# Substitutions in a minibinder against PatD

The target was the heterocyst frequency control protein PatD from Cylindrospermopsis raciborskii.

Target sequence: MSFKYQKYQELKTLVELLLSDVNKAHVYDPTWKSLLGEISGFFAREIAVFTDLESRQQSYQTEISKQIRLLELDMMFLQSAKQTLTIKSRLESIQQRAEILIRYCQNILEISY

Starting binder sequence: SRAELEQIVFVQLMLRLEARGAVSSGAIEFIWLGRPRPAERELVAIVRRAAARGEREGLSDEEAVRLLEREARRFTPGRPELLRNN

In silico complex, binder last:
Amino acid sequence: MSFKYQKYQELKTLVELLLSDVNKAHVYDPTWKSLLGEISGFFAREIAVFTDLESRQQSYQTEISKQIRLLELDMMFLQSAKQTLTIKSRLESIQQRAEILIRYCQNILEISY
Amino acid sequence: SRAELEQIVFVQLMLRLEARGAVSSGAIEFIWLGRPRPAERELVAIVRRAAARGEREGLSDEEAVRLLEREARRFTPGRPELLRNN
């Protein structure tokens, strides 16, 4: 139980780092792809491996996985974007998804512990 | 993995189509999440068949990408549902 708490806290911290960087930015930064890779890899190795979860925990794990996948897609859109309006839209989408992920991590931490 | 690399390459093609207004970003999300609508399923099938053809014909990577894009762009104008985000 405390190991699961630690893992969601660590995931939350990584996503907060990404959000902080994106909040300050006006253009794509290649280090964001590396940080998102760390987020995705950490989730796959440390969180997605849990089985026999409580129903609420399973639902959050599924939703977190979906949001990480959508963040990966948004990053690819942002990386290839040429138009200012498209770049702005993708930065906002990334910000919103990162905020959702942080909220999901926090909700799990509050409910599970 | 090879499947993840193939999916990434396919999404890069879809980004080119989206930039030209041939598909919406929502259509790409449906494919990416593994929930393609009927029109996206047909598009994916067309691209896969074109990829198999390019492999049989021994096309270079660049020639193969051009073949895939050409076949997708011939399909997309008659499918307005590919322009919906929902």

All structures and changes in binding described here were computed predictions, and none was checked by experiment.

## The binder's first two helices and the scaffold behind them

The starting design served as the first template. The substitution W32R replaced Trp32 in the binder's second helix, which lay against target Arg69, Leu73 and Met76 and formed backbone-mediated hydrogen bonds with Arg69. Predicted binding was far weaker, and the variant could not be placed reliably on the target. Arginine probably failed to cover the nonpolar surface under the indole ring, and it would also have brought a positive charge near target Arg69.

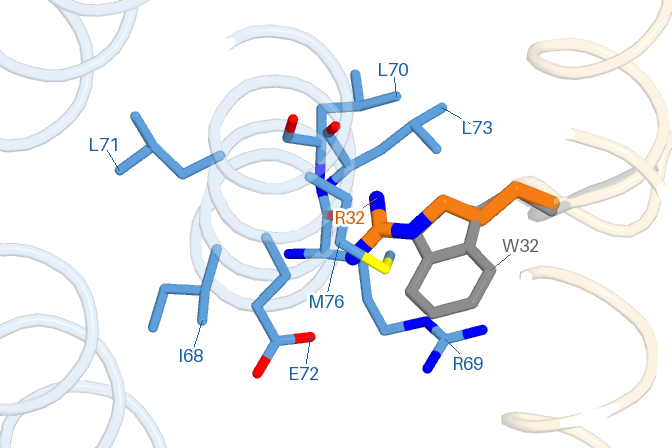
W32R laid onto the template's pose near target Arg69, Leu73 and Met76, with the old side chain gray, the new one orange and target residues blue. In every panel, a dashed line is a polar contact in that particular model; the text counts only contacts that most of the models share.

The next variant combined E18D with L33H. Binder Glu18 had no consistent partner, whereas Leu33 rested on target Lys66 and Leu70. The pair gave a much poorer predicted binder with no dependable bound model. A polar histidine may have suited the leucine's site badly, but the two effects were not separated.

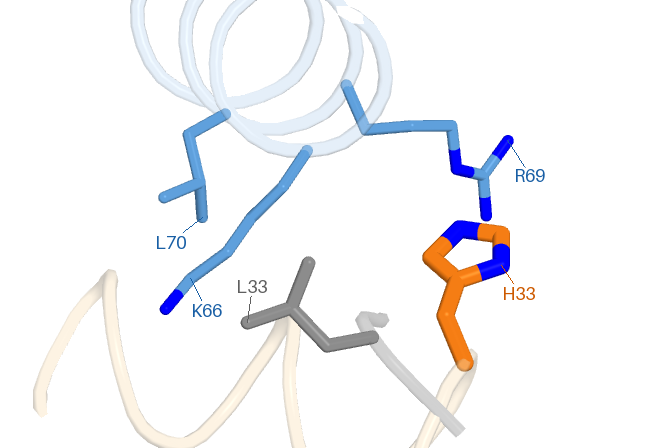
L33H overlaid on the template's pose beside target Lys66, Arg69 and Leu70.

L15G removed the side chain of binder Leu15, which leaned on target Phe77 from the first helix. The predicted effect was positive, and this variant became the template. Gly15 only grazed Phe77, so its own contacts did not explain the gain. Removing bulk may have let neighboring binder residues settle more closely around the aromatic ring.

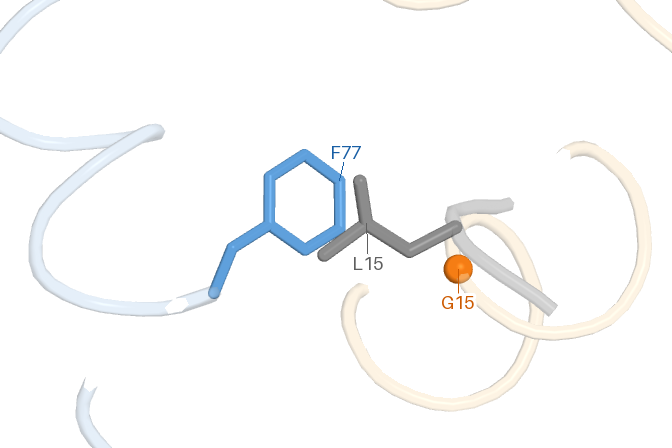
L15G beside target Phe77, with the earlier binder laid onto the new pose.

In the binder's third helix, V44L enlarged a valine that made no lasting contact with the target. Predicted binding was essentially unchanged, and the substitution was not kept. Leu44 also stayed out of the interface, where an exchange between aliphatic residues was apparently tolerated.

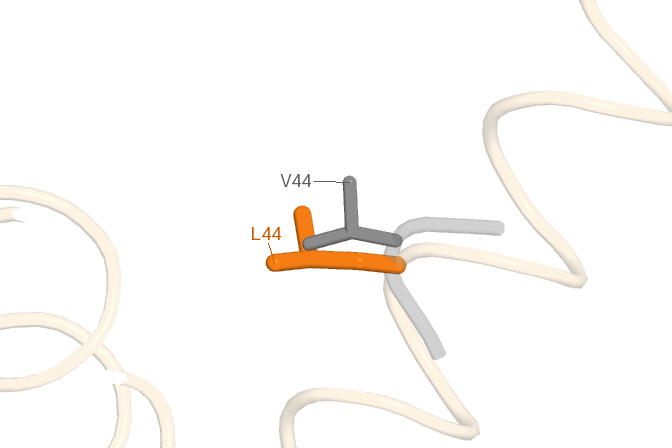
V44L, with no target residue near enough to be drawn.

V11W altered binder Val11, which sat against target Met76 and Phe77 in the current template. The predicted effect was strongly negative, and no reliable complex emerged. The indole was probably too large for the space that valine had occupied.

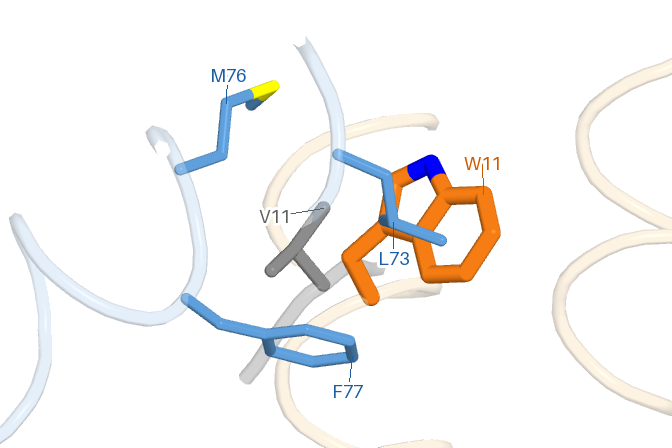
V11W superimposed on the template's pose near target Leu73, Met76 and Phe77.

E29F and W32T were made together in the second helix. Binder Glu29 had touched target Leu70 and formed a salt bridge with target Arg97, while binder Trp32 covered target Arg69, Leu73 and Met76. Predicted binding became much weaker, and the binder's position was uncertain. Losing either the charge pair or the broad ring could have been responsible.

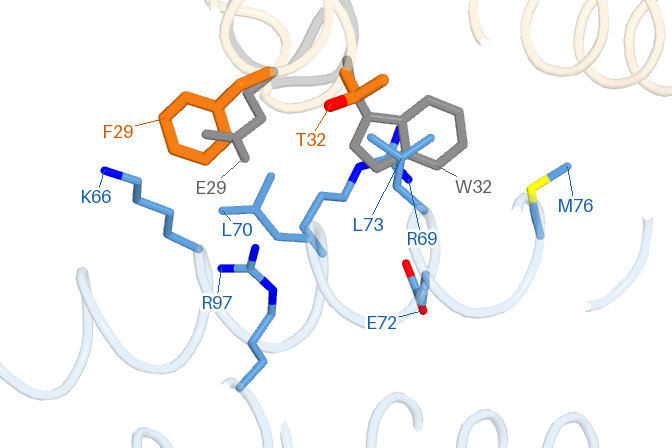
W32T and E29F on the template's pose, with target Arg69, Leu70, Leu73, Met76 and Arg97.

R35E and L68A changed binder Arg35, in the loop after the second helix, and binder Leu68, in the fourth helix. Neither engaged the target steadily. The variant was a better predicted binder, and both substitutions entered the template. The new residues also lacked steady partners, so direct contacts did not account for the result. Reversing the loop's charge may have suited a target site rich in lysine and arginine, although a contribution from L68A could not be excluded.

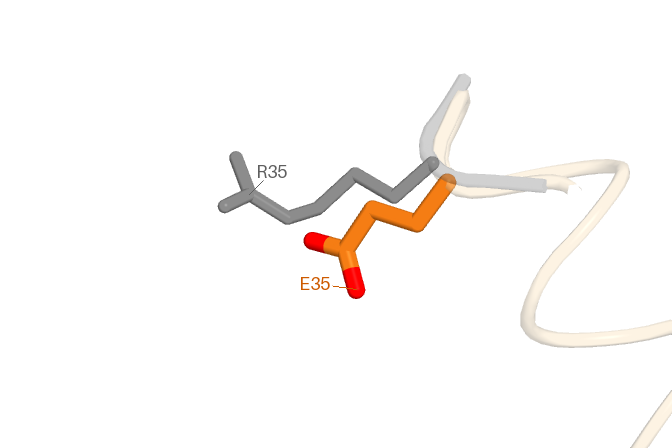
R35E, with no target residue within drawing distance.

## The first helix opposite target Met76 and Phe77

Q7F and M14R replaced binder Gln7, which contacted target Met76, and binder Met14, which contacted target Phe77. Together they made predicted binding far weaker and left no trustworthy bound arrangement. A rigid ring may have crowded Met76, or a charged arginine may have been a poor replacement for methionine against Phe77.

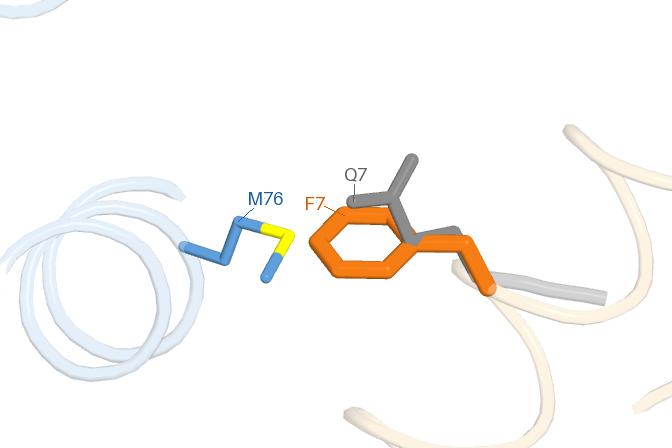
Q7F laid onto the template's pose next to target Met76.

Another variant carried V11M and L33F. Binder Val11 had adjoined target Met76 and Phe77, and binder Leu33 had lain across target Lys66, Arg69 and Leu70. The predicted effect was large and negative, and the complex could not be modelled with confidence. Both replacements were nonpolar but larger, which suggested a problem of fit at one or both sites.

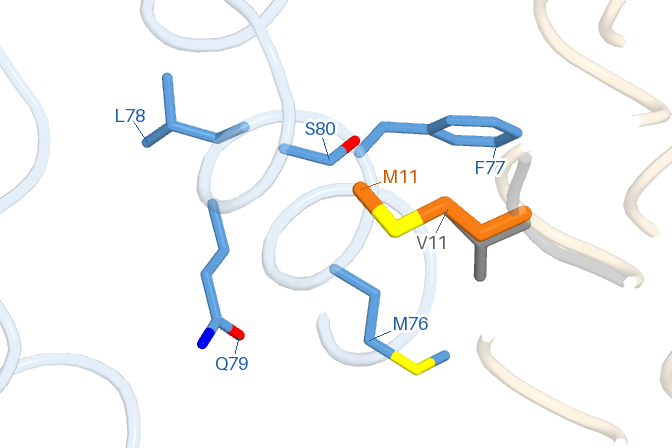
V11M overlaid on the template's pose near target Met76, Phe77 and Ser80.

V9A and V11E changed two binder valines, of which only Val11 consistently met the target, at Met76 and Phe77. This was a far poorer predicted binder, without a well-defined placement. Burying a carboxylate against nonpolar side chains was a plausible cause, though V9A might also have disturbed the binder's own packing.

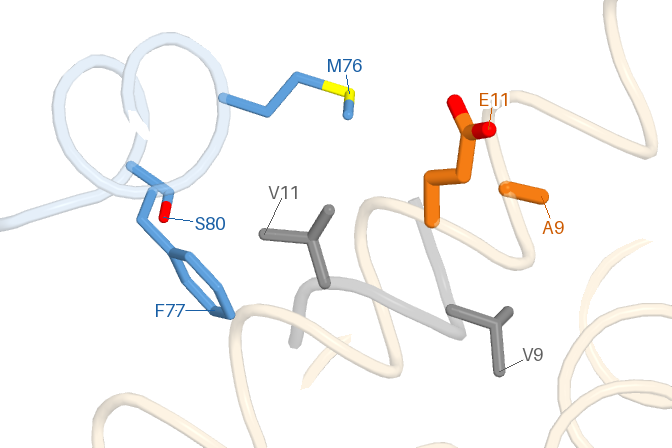
V11E and V9A on the template's pose, with target Met76, Phe77 and Ser80.

## Polar contacts with target Arg90 and Arg97

E18Q neutralized binder Glu18, which by this stage formed a salt bridge with target Arg90. The predicted effect was neutral, and the template stayed as it was. Gln18 made a hydrogen bond to the same arginine, suggesting that an uncharged polar partner served about as well as a charged one.

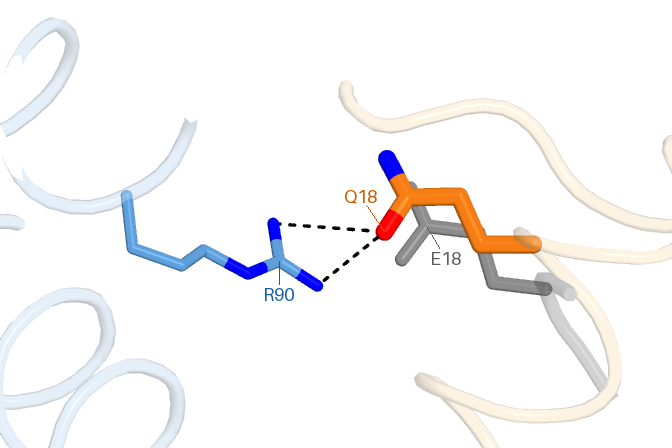
E18Q beside target Arg90.

E29V replaced binder Glu29, which rested on target Leu70 and paired with target Arg97. Predicted binding was weaker. Val29 preserved the Leu70 contact but had no salt bridge. The cost could have come from that loss or from valine's short, branched side chain, which is less favorable in a helix.

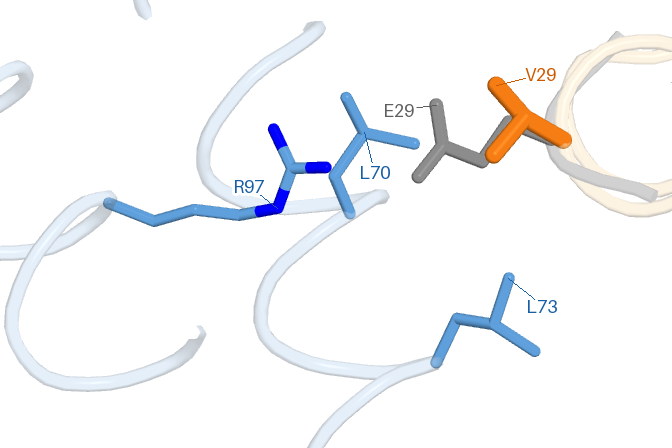
E29V with target Leu70, Leu73 and Arg97.

E29K reversed the charge of the same glutamate, again beside target Leu70 and Arg97. Predicted binding stayed about level, and Glu29 was retained. Lys29 still lay on Leu70 but put a like charge near Arg97, and binder Leu33 lost its contact with target Lys66. The salt bridge therefore appeared dispensable. A long, helix-compatible side chain, which glutamate and lysine share and valine lacks, better explained the two single substitutions.

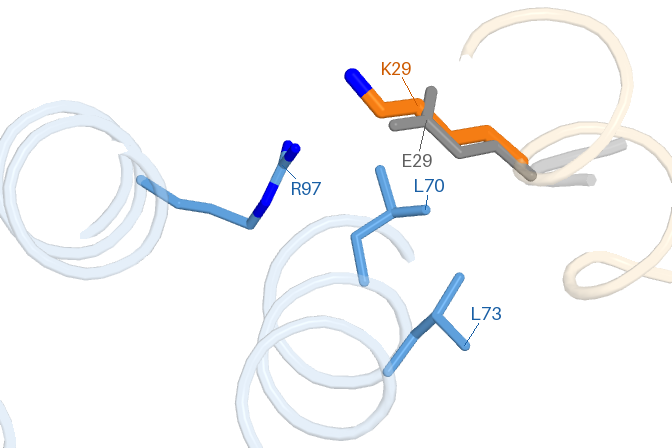
E29K with target Leu70, Leu73 and Arg97.

E18Q was then paired with F30R. Binder Glu18 had its salt bridge to target Arg90, while Phe30 in the binder's second helix had no regular target contact. Predicted binding was far stronger, and the variant became the template. Gln18 was hydrogen-bonded to Arg90 and Arg30 found no steady partner, but binder Glu35 gained a salt bridge with target Lys66. Because E18Q alone had been neutral on the same template, the gain pointed to F30R, either by itself or together with Gln18. It may have acted indirectly by shifting the nearby loop toward Lys66.

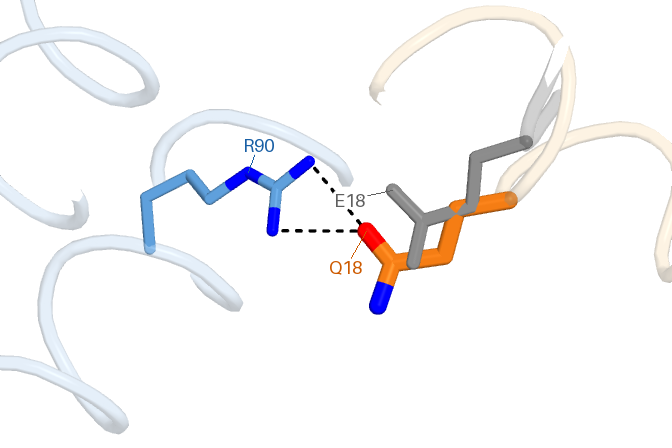
E18Q, from the variant also carrying F30R, next to target Arg90.

## The central nonpolar patch and the outer scaffold

Q12E and L33F altered binder Gln12, which only brushed target Ser80, and binder Leu33, which lay on target Lys66, Arg69 and Leu70. The result was a much poorer predicted binder. Both new residues kept those contacts, but the salt bridge from binder Glu35 to Lys66 disappeared. The larger ring may have displaced that pair, although L33F was never tested alone and the added charge at position 12 could also have mattered.

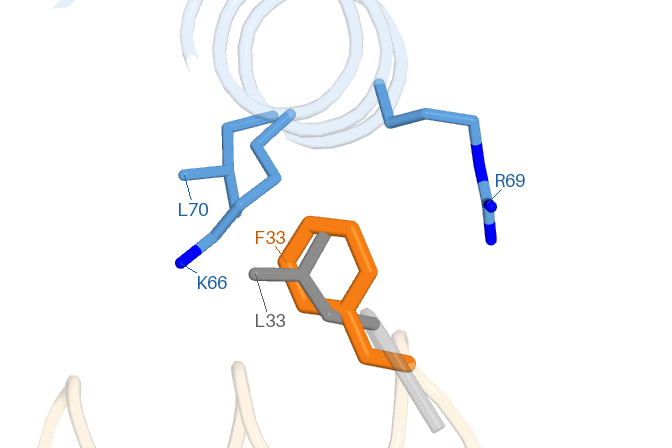
L33F against target Lys66, Arg69 and Leu70.

V11A shortened the binder valine facing target Met76 and Phe77, and the accompanying Q18E replaced the glutamine hydrogen-bonded to target Arg90. Their predicted effect was strongly negative. Ala11 still reached both nonpolar residues and Glu18 regained its salt bridge, but binder Glu35 lost its link to target Lys66. Alanine probably filled the site less completely. The exchange at position 18 had been neutral earlier, though only before Arg30 was present, so its share remained uncertain.

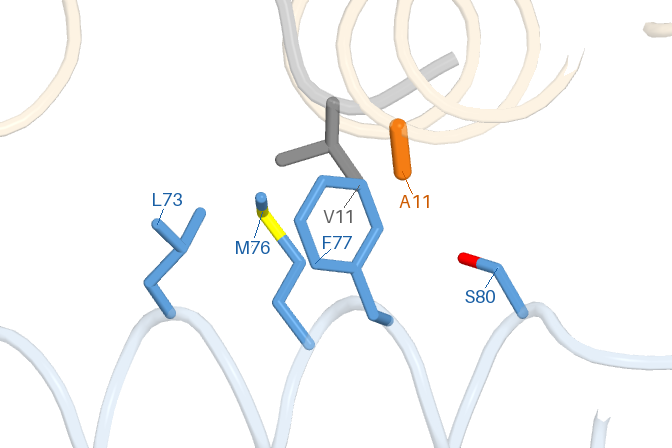
V11A with target Leu73, Met76, Phe77 and Ser80.

V11N and W32Q introduced amides at two binder positions. Val11 had contacted target Met76 and Phe77, and Trp32 had covered target Leu73 and Met76 while hydrogen-bonding with Arg69. Predicted binding was far weaker, with no credible docked structure. Polar groups were presumably poor partners for this nonpolar patch, but neither substitution could be singled out.

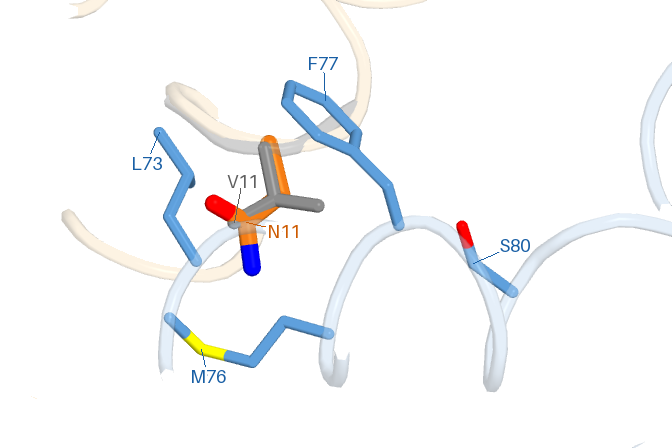
V11N laid onto the template's pose near target Leu73, Met76, Phe77 and Ser80.

W32V changed only the binder tryptophan that met target Arg69, Leu73 and Met76. It produced a far poorer predicted binder. Val32 kept a backbone hydrogen bond to Arg69 and touched target Leu70 and Leu73. However, the Met76 contact and the hydrogen bond to the backbone of Arg69 were gone, as was the salt bridge between binder Glu35 and target Lys66. Nonpolar character alone seemed insufficient without the indole's reach and its hydrogen-bond donor.

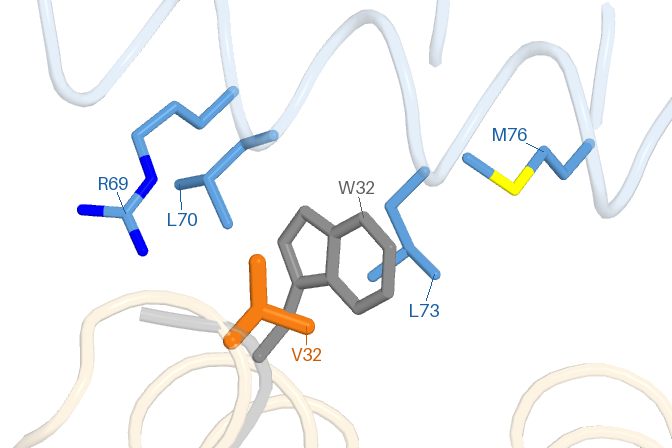
W32V with target Arg69, Leu70, Leu73 and Met76.

R66E and N85D added negative charge at binder Arg66, in the fourth helix, and binder Asn85, in the terminal loop. Neither residue had a persistent target contact. Predicted binding showed no appreciable change, and the pair was not adopted. Both replacements remained outside the interface, suggesting that extra negative charge was not useful in itself.

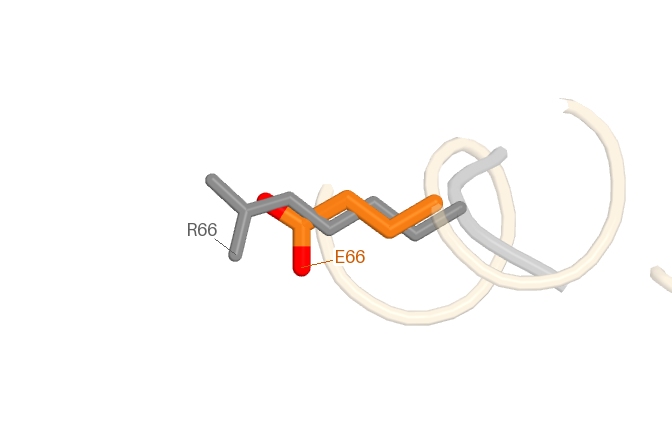
Binder substitution R66E, with no target residue close enough to show.

## The interface as a whole

The best design was the variant that added E18Q and F30R to the earlier L15G, R35E and L68A. It was a far better predicted binder than the starting design, and its interface was modelled with confidence.

Final binder sequence: SRAELEQIVFVQLMGRLQARGAVSSGAIERIWLGEPRPAERELVAIVRRAAARGEREGLSDEEAVRLAEREARRFTPGRPELLRNN

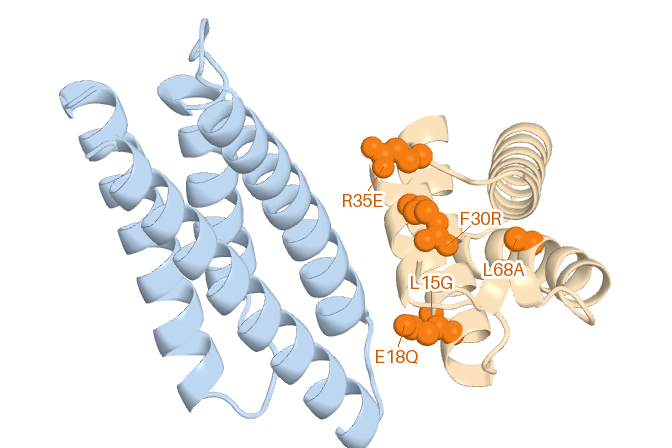
The whole final complex, with the target pale blue, the binder pale orange and side chains that differ from the start shown as orange spheres.

The predictions favored a closely fitted nonpolar surface over target Leu70, Leu73, Met76 and Phe77. Binder position 32 was best served by tryptophan, which combined broad coverage with hydrogen bonding to target Arg69. Position 11 favored a compact valine against target Met76 and Phe77, and position 33 a leucine across target Lys66, Arg69 and Leu70. Binder Gln7 on target Met76, and binder Met14 and Ile28 on target Phe77, completed this surface, while glycine was preferred to leucine at position 15.

At the edges, the models favored glutamine or glutamate at binder position 18 for target Arg90, with glutamine in the best design, and a long side chain of either charge at position 29. The strongest predicted binding came with arginine at position 30 and with binder Glu35 paired to target Lys66. The predictions argued against replacing binder Trp32, placing a bulky ring at position 11 or putting valine at position 29. On the less direct evidence of paired substitutions, they also disfavored methionine, alanine or polar residues at position 11 and aromatic rings at position 33.